# Side-chain requirements of a minibinder for a YCII-related domain

The surface covered by the binder is mostly the exposed face of one helix in a YCII-related domain-containing protein from Sphingomonadales. Alanines and leucines line this face, with an aspartate near one end and a glutamate near the other, and arginines from a strand and a loop complete the site. All structures here are computed, and every outcome is a prediction that has not been measured in a laboratory.

Target sequence, possibly one domain of the protein: MAIFILNLTYVTTDIAEVDALLADHLAWLEAGRGKGHFLAWGRKVPREGGAIIAKGDSREAVEALAATDPFIGGGVAKVDVIEWVPTFLGEGLEALAQ

Starting minibinder, 88 residues: GEGEEEEQEAEDEKQATQVLGNIGAAKFFIAEGNVEQARKFVKKIRELLRKVSPKVYREYRRKFRRLLRKFRRFRRRMRRKRRRSGSQ

Predicted structure:
């Protein structure tokens, strides 16, 4: 299993469109967490998107999972999938170890 | 039977994630200072909890009550902030 950062950037100028999908997006995240796919997520400051920490077998598998995000299907965000190999992890971050 | 129990467990899981997603949305808008949107999701959670199984209701009723207290404090804070900003 490798670690990925899903870098979400809003592509709409109408934040109300994002707000309308937010509960669905968060439900999708909770379902993914229950299946072991998502380890953490949060919003960007300023509010231009978010980031998700994910585990997957390959970039292709994580991209396929990311494509099911209601934000992507609803056309309000794009995702950049970054494969990430931690070189240092502080105390409490052992779940990110490979 | 076991098939019915597995089907109910899957429905419970779906209901739980729906409740959690809406709790997350309410908390998001509280953090953003958006009273109107936070209220909308608080209302949605209440509607969902009326329809979930007894197991899901018991699991999330305390979490919802804590959210309600947080939302009421938030609403009072925003009303006071608006009055101070609008004075003179």
């Amino acid at each position: 299993m490798a670690i990925f950062i899903l870098n979400l950037t809003y592509v709409t100028t109408d934040i109300a469109e994002v707000d309308a999908l937010l509960a669905d997006h968060l439900a999708w995240l909770e379902a993914g967490r229950g299946k072991g796919h998502f380890l953490a997520w949060g919003r960007k400051v300023p509010r231009e998107g978010g980031a998700i920490i994910a585990k997957g077998d390959s970039r292709e598998a994580v991209e396929a999972l990311a494509a099911t995000d209601p934000f992507i299907g609803g056309g309000v965000a794009k995702v950049d999938v970054i494969e990430w190999v931690p070189t240092f992890l502080g105390e409490g971050l052992e779940a990110l170890a490979q | 039977g076991e098939g019915e129990e597995e089907e109910q467990e899957a429905e419970d899981e779906k209901q739980a994630t729906q409740v959690l997603g809406n709790i997350g949305a309410a908390k998001f808008f509280i953090a953003e200072g958006n009273v109107e949107q936070a209220r909308k999701f608080v209302k949605k959670i209440r509607e969902l909890l009326r329809k979930v199984s007894p197991k899901v209701y018991r699991e999330y009723r305390r979490k919802f009550r804590r959210l309600l207290r947080k939302f009421r404090r938030f609403r009072r804070r925003m009303r006071r902030k608006r009055r101070r900003s609008g004075s003179q």

The binder's first helix meets the target through Thr17, Leu20, Ala25, Phe28, Phe29 and Glu32, and its second helix adds Phe41. Each step makes one mutation in the incumbent, the best design so far, and is ranked against it.

## Step 1: p.Phe41Arg

Arginine replaces binder Phe41, whose ring rests on target Ala23. The variant ranks far worse, and the starting design stays. No reliable binding pose is predicted, perhaps because a long, charged side chain is poorly accommodated beside this small nonpolar residue.

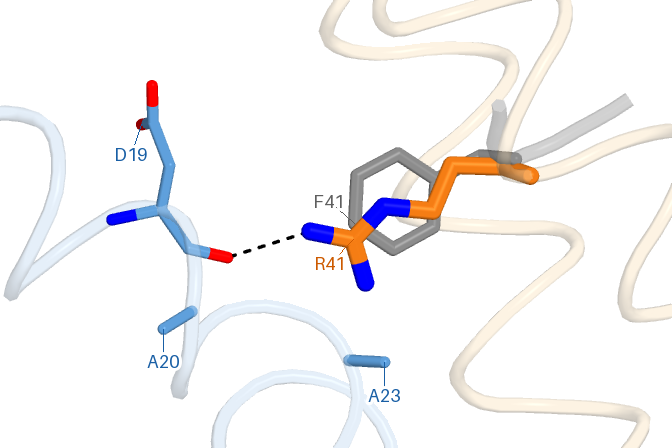
The p.Phe41Arg site, with the old side chain in gray, the new one in orange, and target Asp19, Ala20 and Ala23 in blue. Here and below, any dashes link polar atoms that lie close in one sampled model; the description keeps to bonds found in a majority of the models.

## Step 2: p.Gly21Ala

Binder Gly21, in the first helix, grazes target Ala23, Leu26 and Ala27, and alanine adds a methyl group there. The modelled interaction gets much weaker, so glycine is retained. The binder can no longer be placed with confidence, which suggests that the helices approach too closely to admit a side chain.

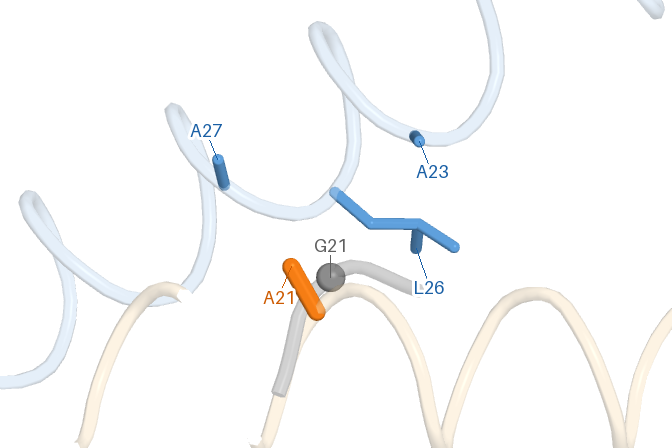
Binder p.Gly21Ala beside target Ala23, Leu26 and Ala27.

## Step 3: p.Gln37Arg

In the binder's second helix, Gln37 makes marginal contact with target Asp19 and is changed to arginine. This design ranks worse and is set aside. The arginine lies against Asp19 and forms a salt bridge with it, so the contacts do not explain the loss. An exposed ion pair may fail to repay the cost of immobilizing a flexible side chain.

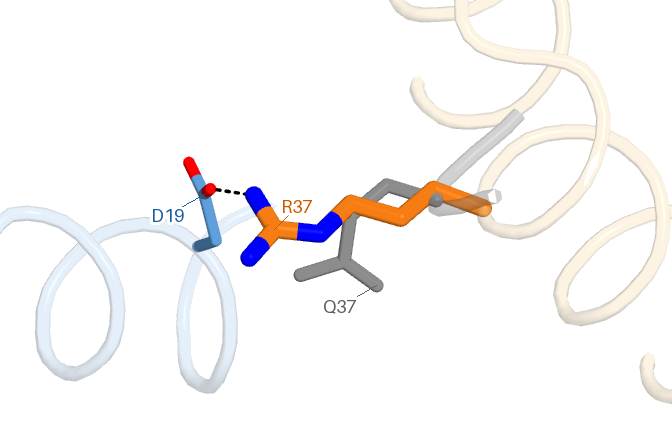
Binder p.Gln37Arg with target Asp19.

## Step 4: p.Ala31Glu

Glutamate takes the place of binder Ala31, a first-helix residue that only brushes target Arg43. The variant ranks better and becomes the incumbent. Binder Glu31 forms a salt bridge with Arg43, and the gain probably comes from supplying the reach and negative charge that alanine lacks.

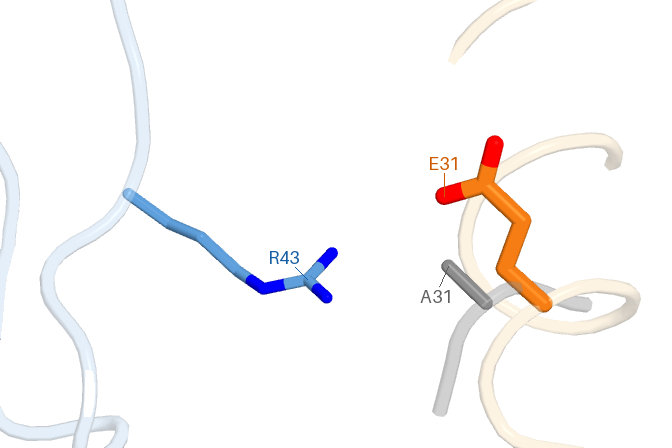
Binder p.Ala31Glu with target Arg43.

## Step 5: p.Thr17Tyr

In the incumbent, Thr17 sits against target Ala27, Glu30 and Ala31. With tyrosine in its place, the design ranks far worse and is dropped. The prediction yields no dependable complex, and the likely cause is a rigid ring too large for the space between the helices.

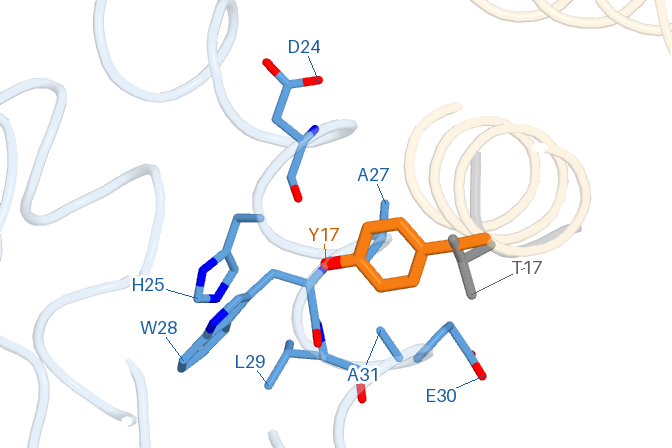
Binder p.Thr17Tyr laid onto the earlier design's pose, with target residues including Ala27, Glu30 and Ala31.

## Step 6: p.Phe29Arg

This mutation puts arginine at binder Phe29, which covers target Asp19 and Leu22. The modelled interaction gets weaker, and phenylalanine stays.

Arg29 contacts target Ile15 and Leu22 and forms a salt bridge with Asp19. Elsewhere, binder Glu32 gains contact with target Arg47, and binder Phe41 with target Asp19 and Leu22, while binder Thr17 loses target Ala27, Glu30 and Ala31. The binder may be tilting toward one end of the site at the expense of the other.

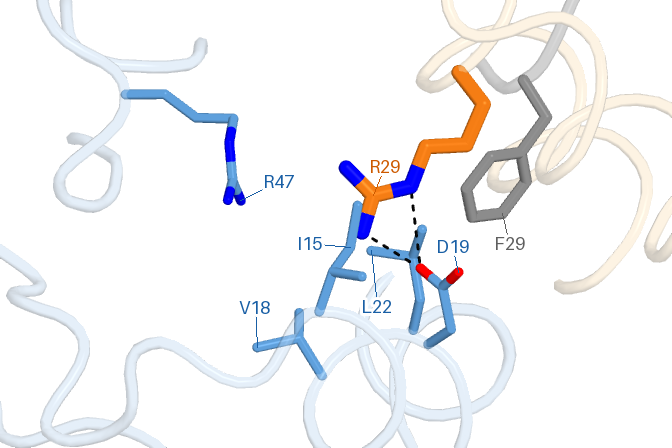
Binder p.Phe29Arg among target Ile15, Val18, Asp19, Leu22 and Arg47.

## Step 7: p.Gly21Tyr

Tyrosine is introduced at binder Gly21, where the helix skims target Ala23, Leu26 and Ala27. The result ranks far worse, leaving the incumbent in place. As with alanine, no trustworthy pose emerges. Since a methyl group and an aromatic ring both fare badly, lack of room is the simplest reading.

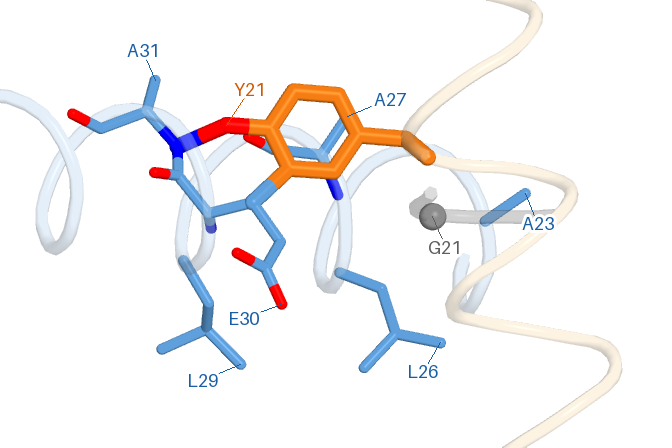
Binder p.Gly21Tyr with target residues including Ala23, Leu26 and Ala27.

## Step 8: p.Thr17Leu

Binder Thr17, in contact with target Ala27, Glu30 and Ala31, becomes leucine. The modelled interaction gets stronger, and the mutation is carried forward with p.Ala31Glu.

Leu17 rests on target Glu30 and Ala31, while binder Phe41 loosens its contact with target Ala23. Leucine favors a helix more than threonine does, and it plausibly covers the nonpolar parts of this patch without tyrosine's rigid bulk.

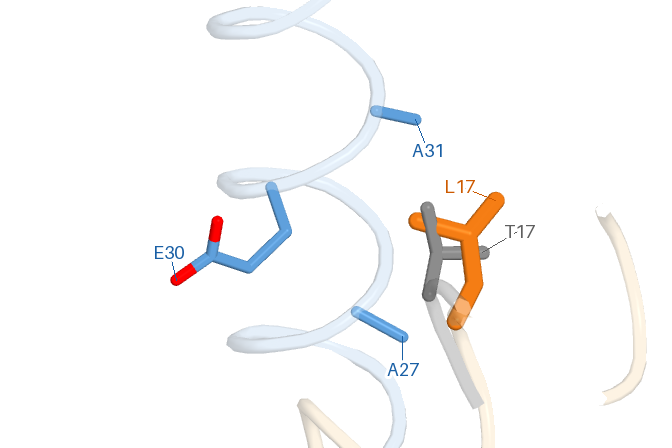
Binder p.Thr17Leu beside target Ala27, Glu30 and Ala31.

## Step 9: p.Glu2Gly

Glycine replaces Glu2, which lies at the start of the binder's first helix and has no persistent contact with the target. The ranking is essentially unchanged, and the incumbent keeps glutamate. Gly2 does not engage the target either, so the position probably matters little to the interface.

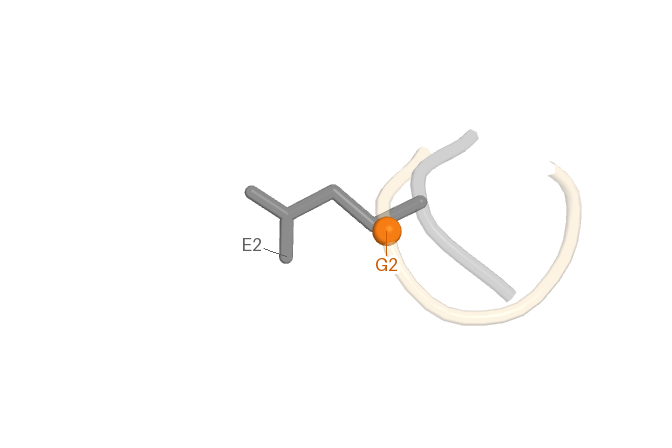
Binder p.Glu2Gly, with no target residue near enough to be drawn.

## Step 10: p.Phe41His

Binder Phe41, now only lightly touching target Asp19 and Ala23, is exchanged for histidine. The design ranks better and takes over as incumbent. His41 merely grazes target Ala23, so contacts offer little explanation. A compact polar ring may suit this partly exposed edge better than either hydrophobic phenylalanine or long, charged arginine.

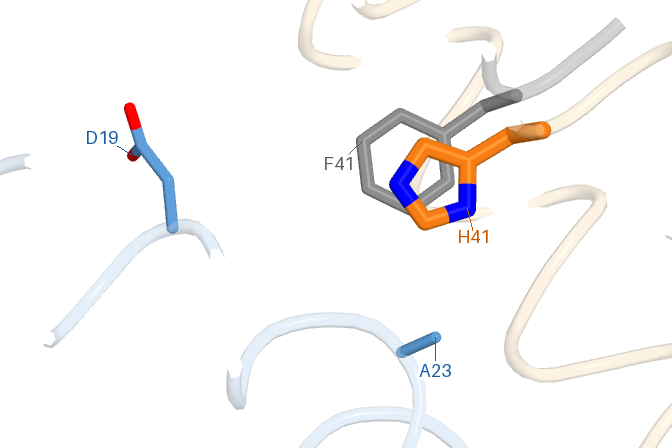
Binder p.Phe41His with target Asp19 and Ala23.

## Step 11: p.Glu32Arg

Binder Glu32 forms a salt bridge with target Arg43, and arginine reverses its charge. The modelled interaction becomes far weaker, and the mutation is discarded. No convincing arrangement of the two chains is found, consistent with repulsion between the new arginine and target Arg43.

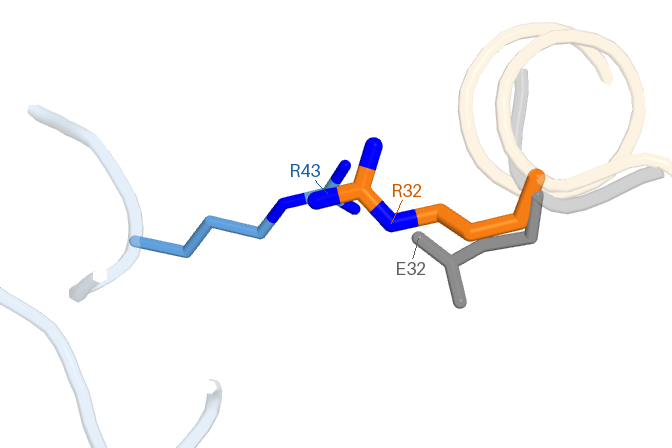
Binder p.Glu32Arg laid onto the earlier design's pose, with target Arg43.

## Step 12: p.Phe29Leu

Leucine is substituted for binder Phe29, which lies over target Asp19 and Leu22. This variant ranks far worse and is not kept. Leu29 touches the same residues, and binder Glu32 gains contact with target Arg47, so the contacts alone do not account for the drop. Leucine may fill the space less completely than a flat phenyl ring.

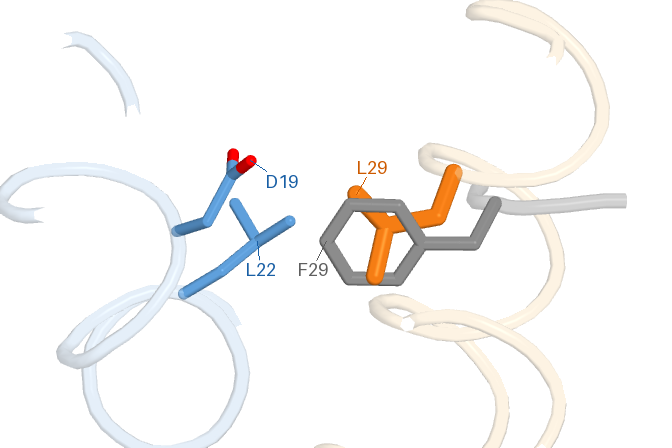
Binder p.Phe29Leu beside target Asp19 and Leu22.

## Step 13: p.Glu32Asp

Changing binder Glu32 to aspartate shortens the side chain paired with target Arg43 while preserving its charge. The two designs rank about equally, and Glu32 remains. Asp32 makes no lasting contact with the target. Read alongside the arginine variant, this suggests that the charge here matters more than the particular salt bridge.

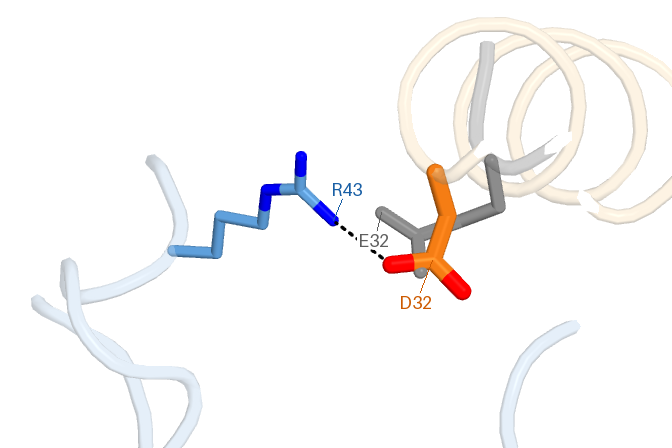
Binder p.Glu32Asp with target Arg43.

## Step 14: p.Phe29Trp

Tryptophan replaces binder Phe29 at its contact with target Asp19 and Leu22. A much weaker modelled interaction follows, and the incumbent stands. Trp29 still meets Asp19 but loses Leu22, perhaps because the larger ring cannot seat in the same way. Together with arginine and leucine, it points to a preference for phenylalanine's particular shape.

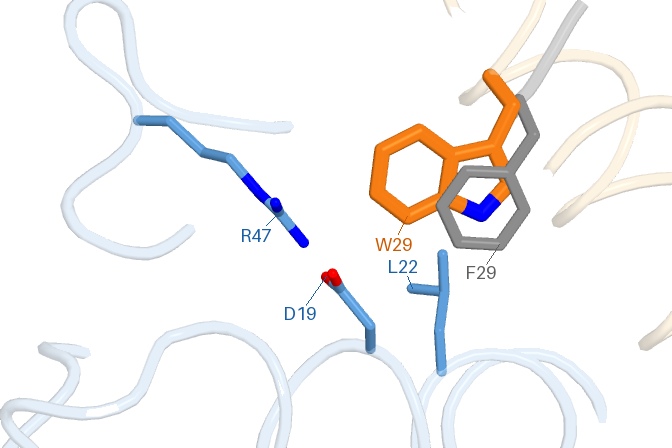
Binder p.Phe29Trp with target Asp19, Leu22 and Arg47.

## Step 15: p.Ala25Val

Binder Ala25, nestled against target Leu22 and Ala23, is mutated to valine. The design ranks far worse, so alanine is kept. The predicted placement of the binder becomes unreliable. One helical turn from binder Gly21, the gap is probably still too narrow for a branched side chain.

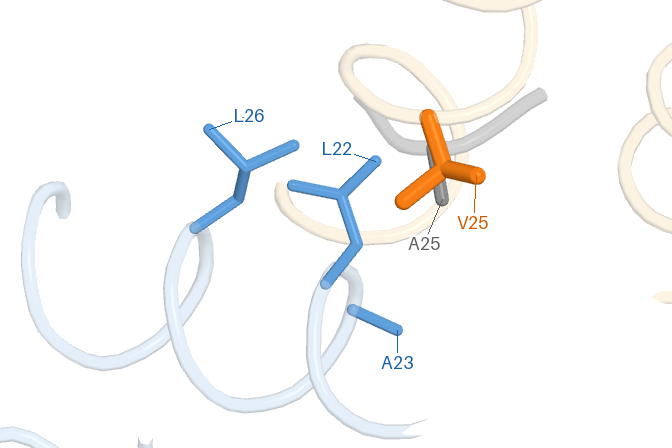
Binder p.Ala25Val beside target Leu22, Ala23 and Leu26.

## Step 16: p.Leu17Ile

Binder Leu17, which leans on target Glu30 and Ala31, is swapped for its isomer isoleucine. The modelled interaction gets weaker, and leucine stays. Ile17 keeps those contacts and adds target Ala27, as threonine did. Both isoleucine and threonine branch next to the backbone, which may suit this helical position less well than leucine's more distant branch.

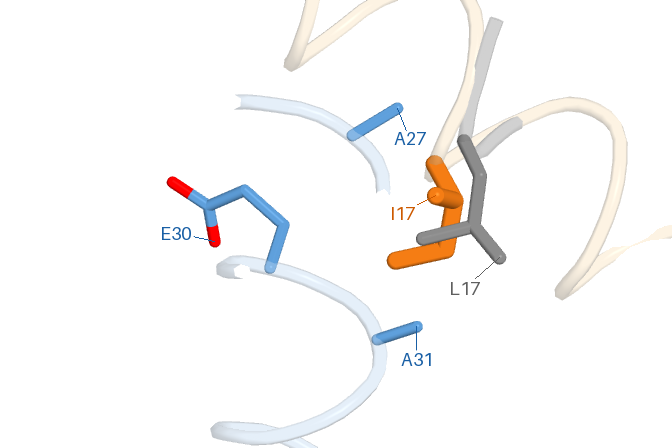
Binder p.Leu17Ile with target Ala27, Glu30 and Ala31.

## The design combining p.Thr17Leu, p.Ala31Glu and p.Phe41His

The best design of the series carries these three mutations. It ranks far better than the start, and its interface is predicted with confidence.

Final sequence: GEGEEEEQEAEDEKQALQVLGNIGAAKFFIEEGNVEQARKHVKKIRELLRKVSPKVYREYRRKFRRLLRKFRRFRRRMRRKRRRSGSQ

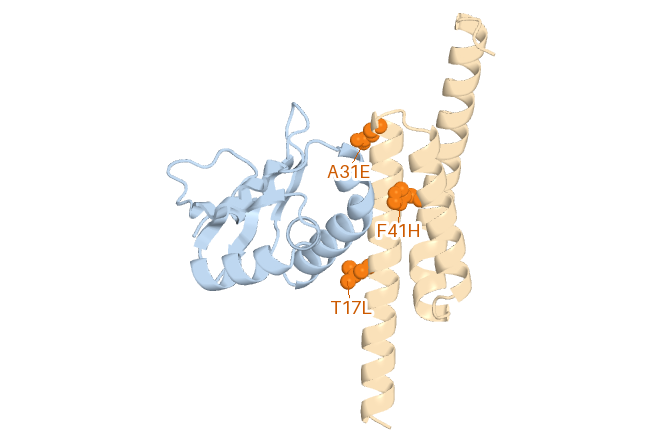
The whole final complex, with the target in pale blue, the binder in pale orange, and the side chains that differ from the start as orange spheres.

The binder's first helix carries the modelled interface. Its Leu17 covers target Glu30 and Ala31, its Ala25 meets target Leu22 and Ala23, and its Phe29 lies on target Asp19 and Leu22. Binder Leu20 contacts target Glu30, and binder Phe28 spans target Leu22, Arg43 and Arg47, although neither position is varied and their preferences remain untested.

Near target Arg43, the predictions favor acidic binder residues. Glutamate and aspartate serve about equally at position 32, and glutamate outranks alanine at 31, although only Glu32 shows the salt bridge in the final model. On the second helix, they favor histidine at 41 and glutamine over arginine at 37.

Along the target helix, the predictions favor a close fit of shape from the binder: leucine at 17, glycine at 21, alanine at 25 and phenylalanine at 29. They weigh against added bulk at 21 or 25, tyrosine or branching near the backbone at 17, leucine or tryptophan at 29, and arginine at 29, 32, 37 or 41, even where it gains a salt bridge.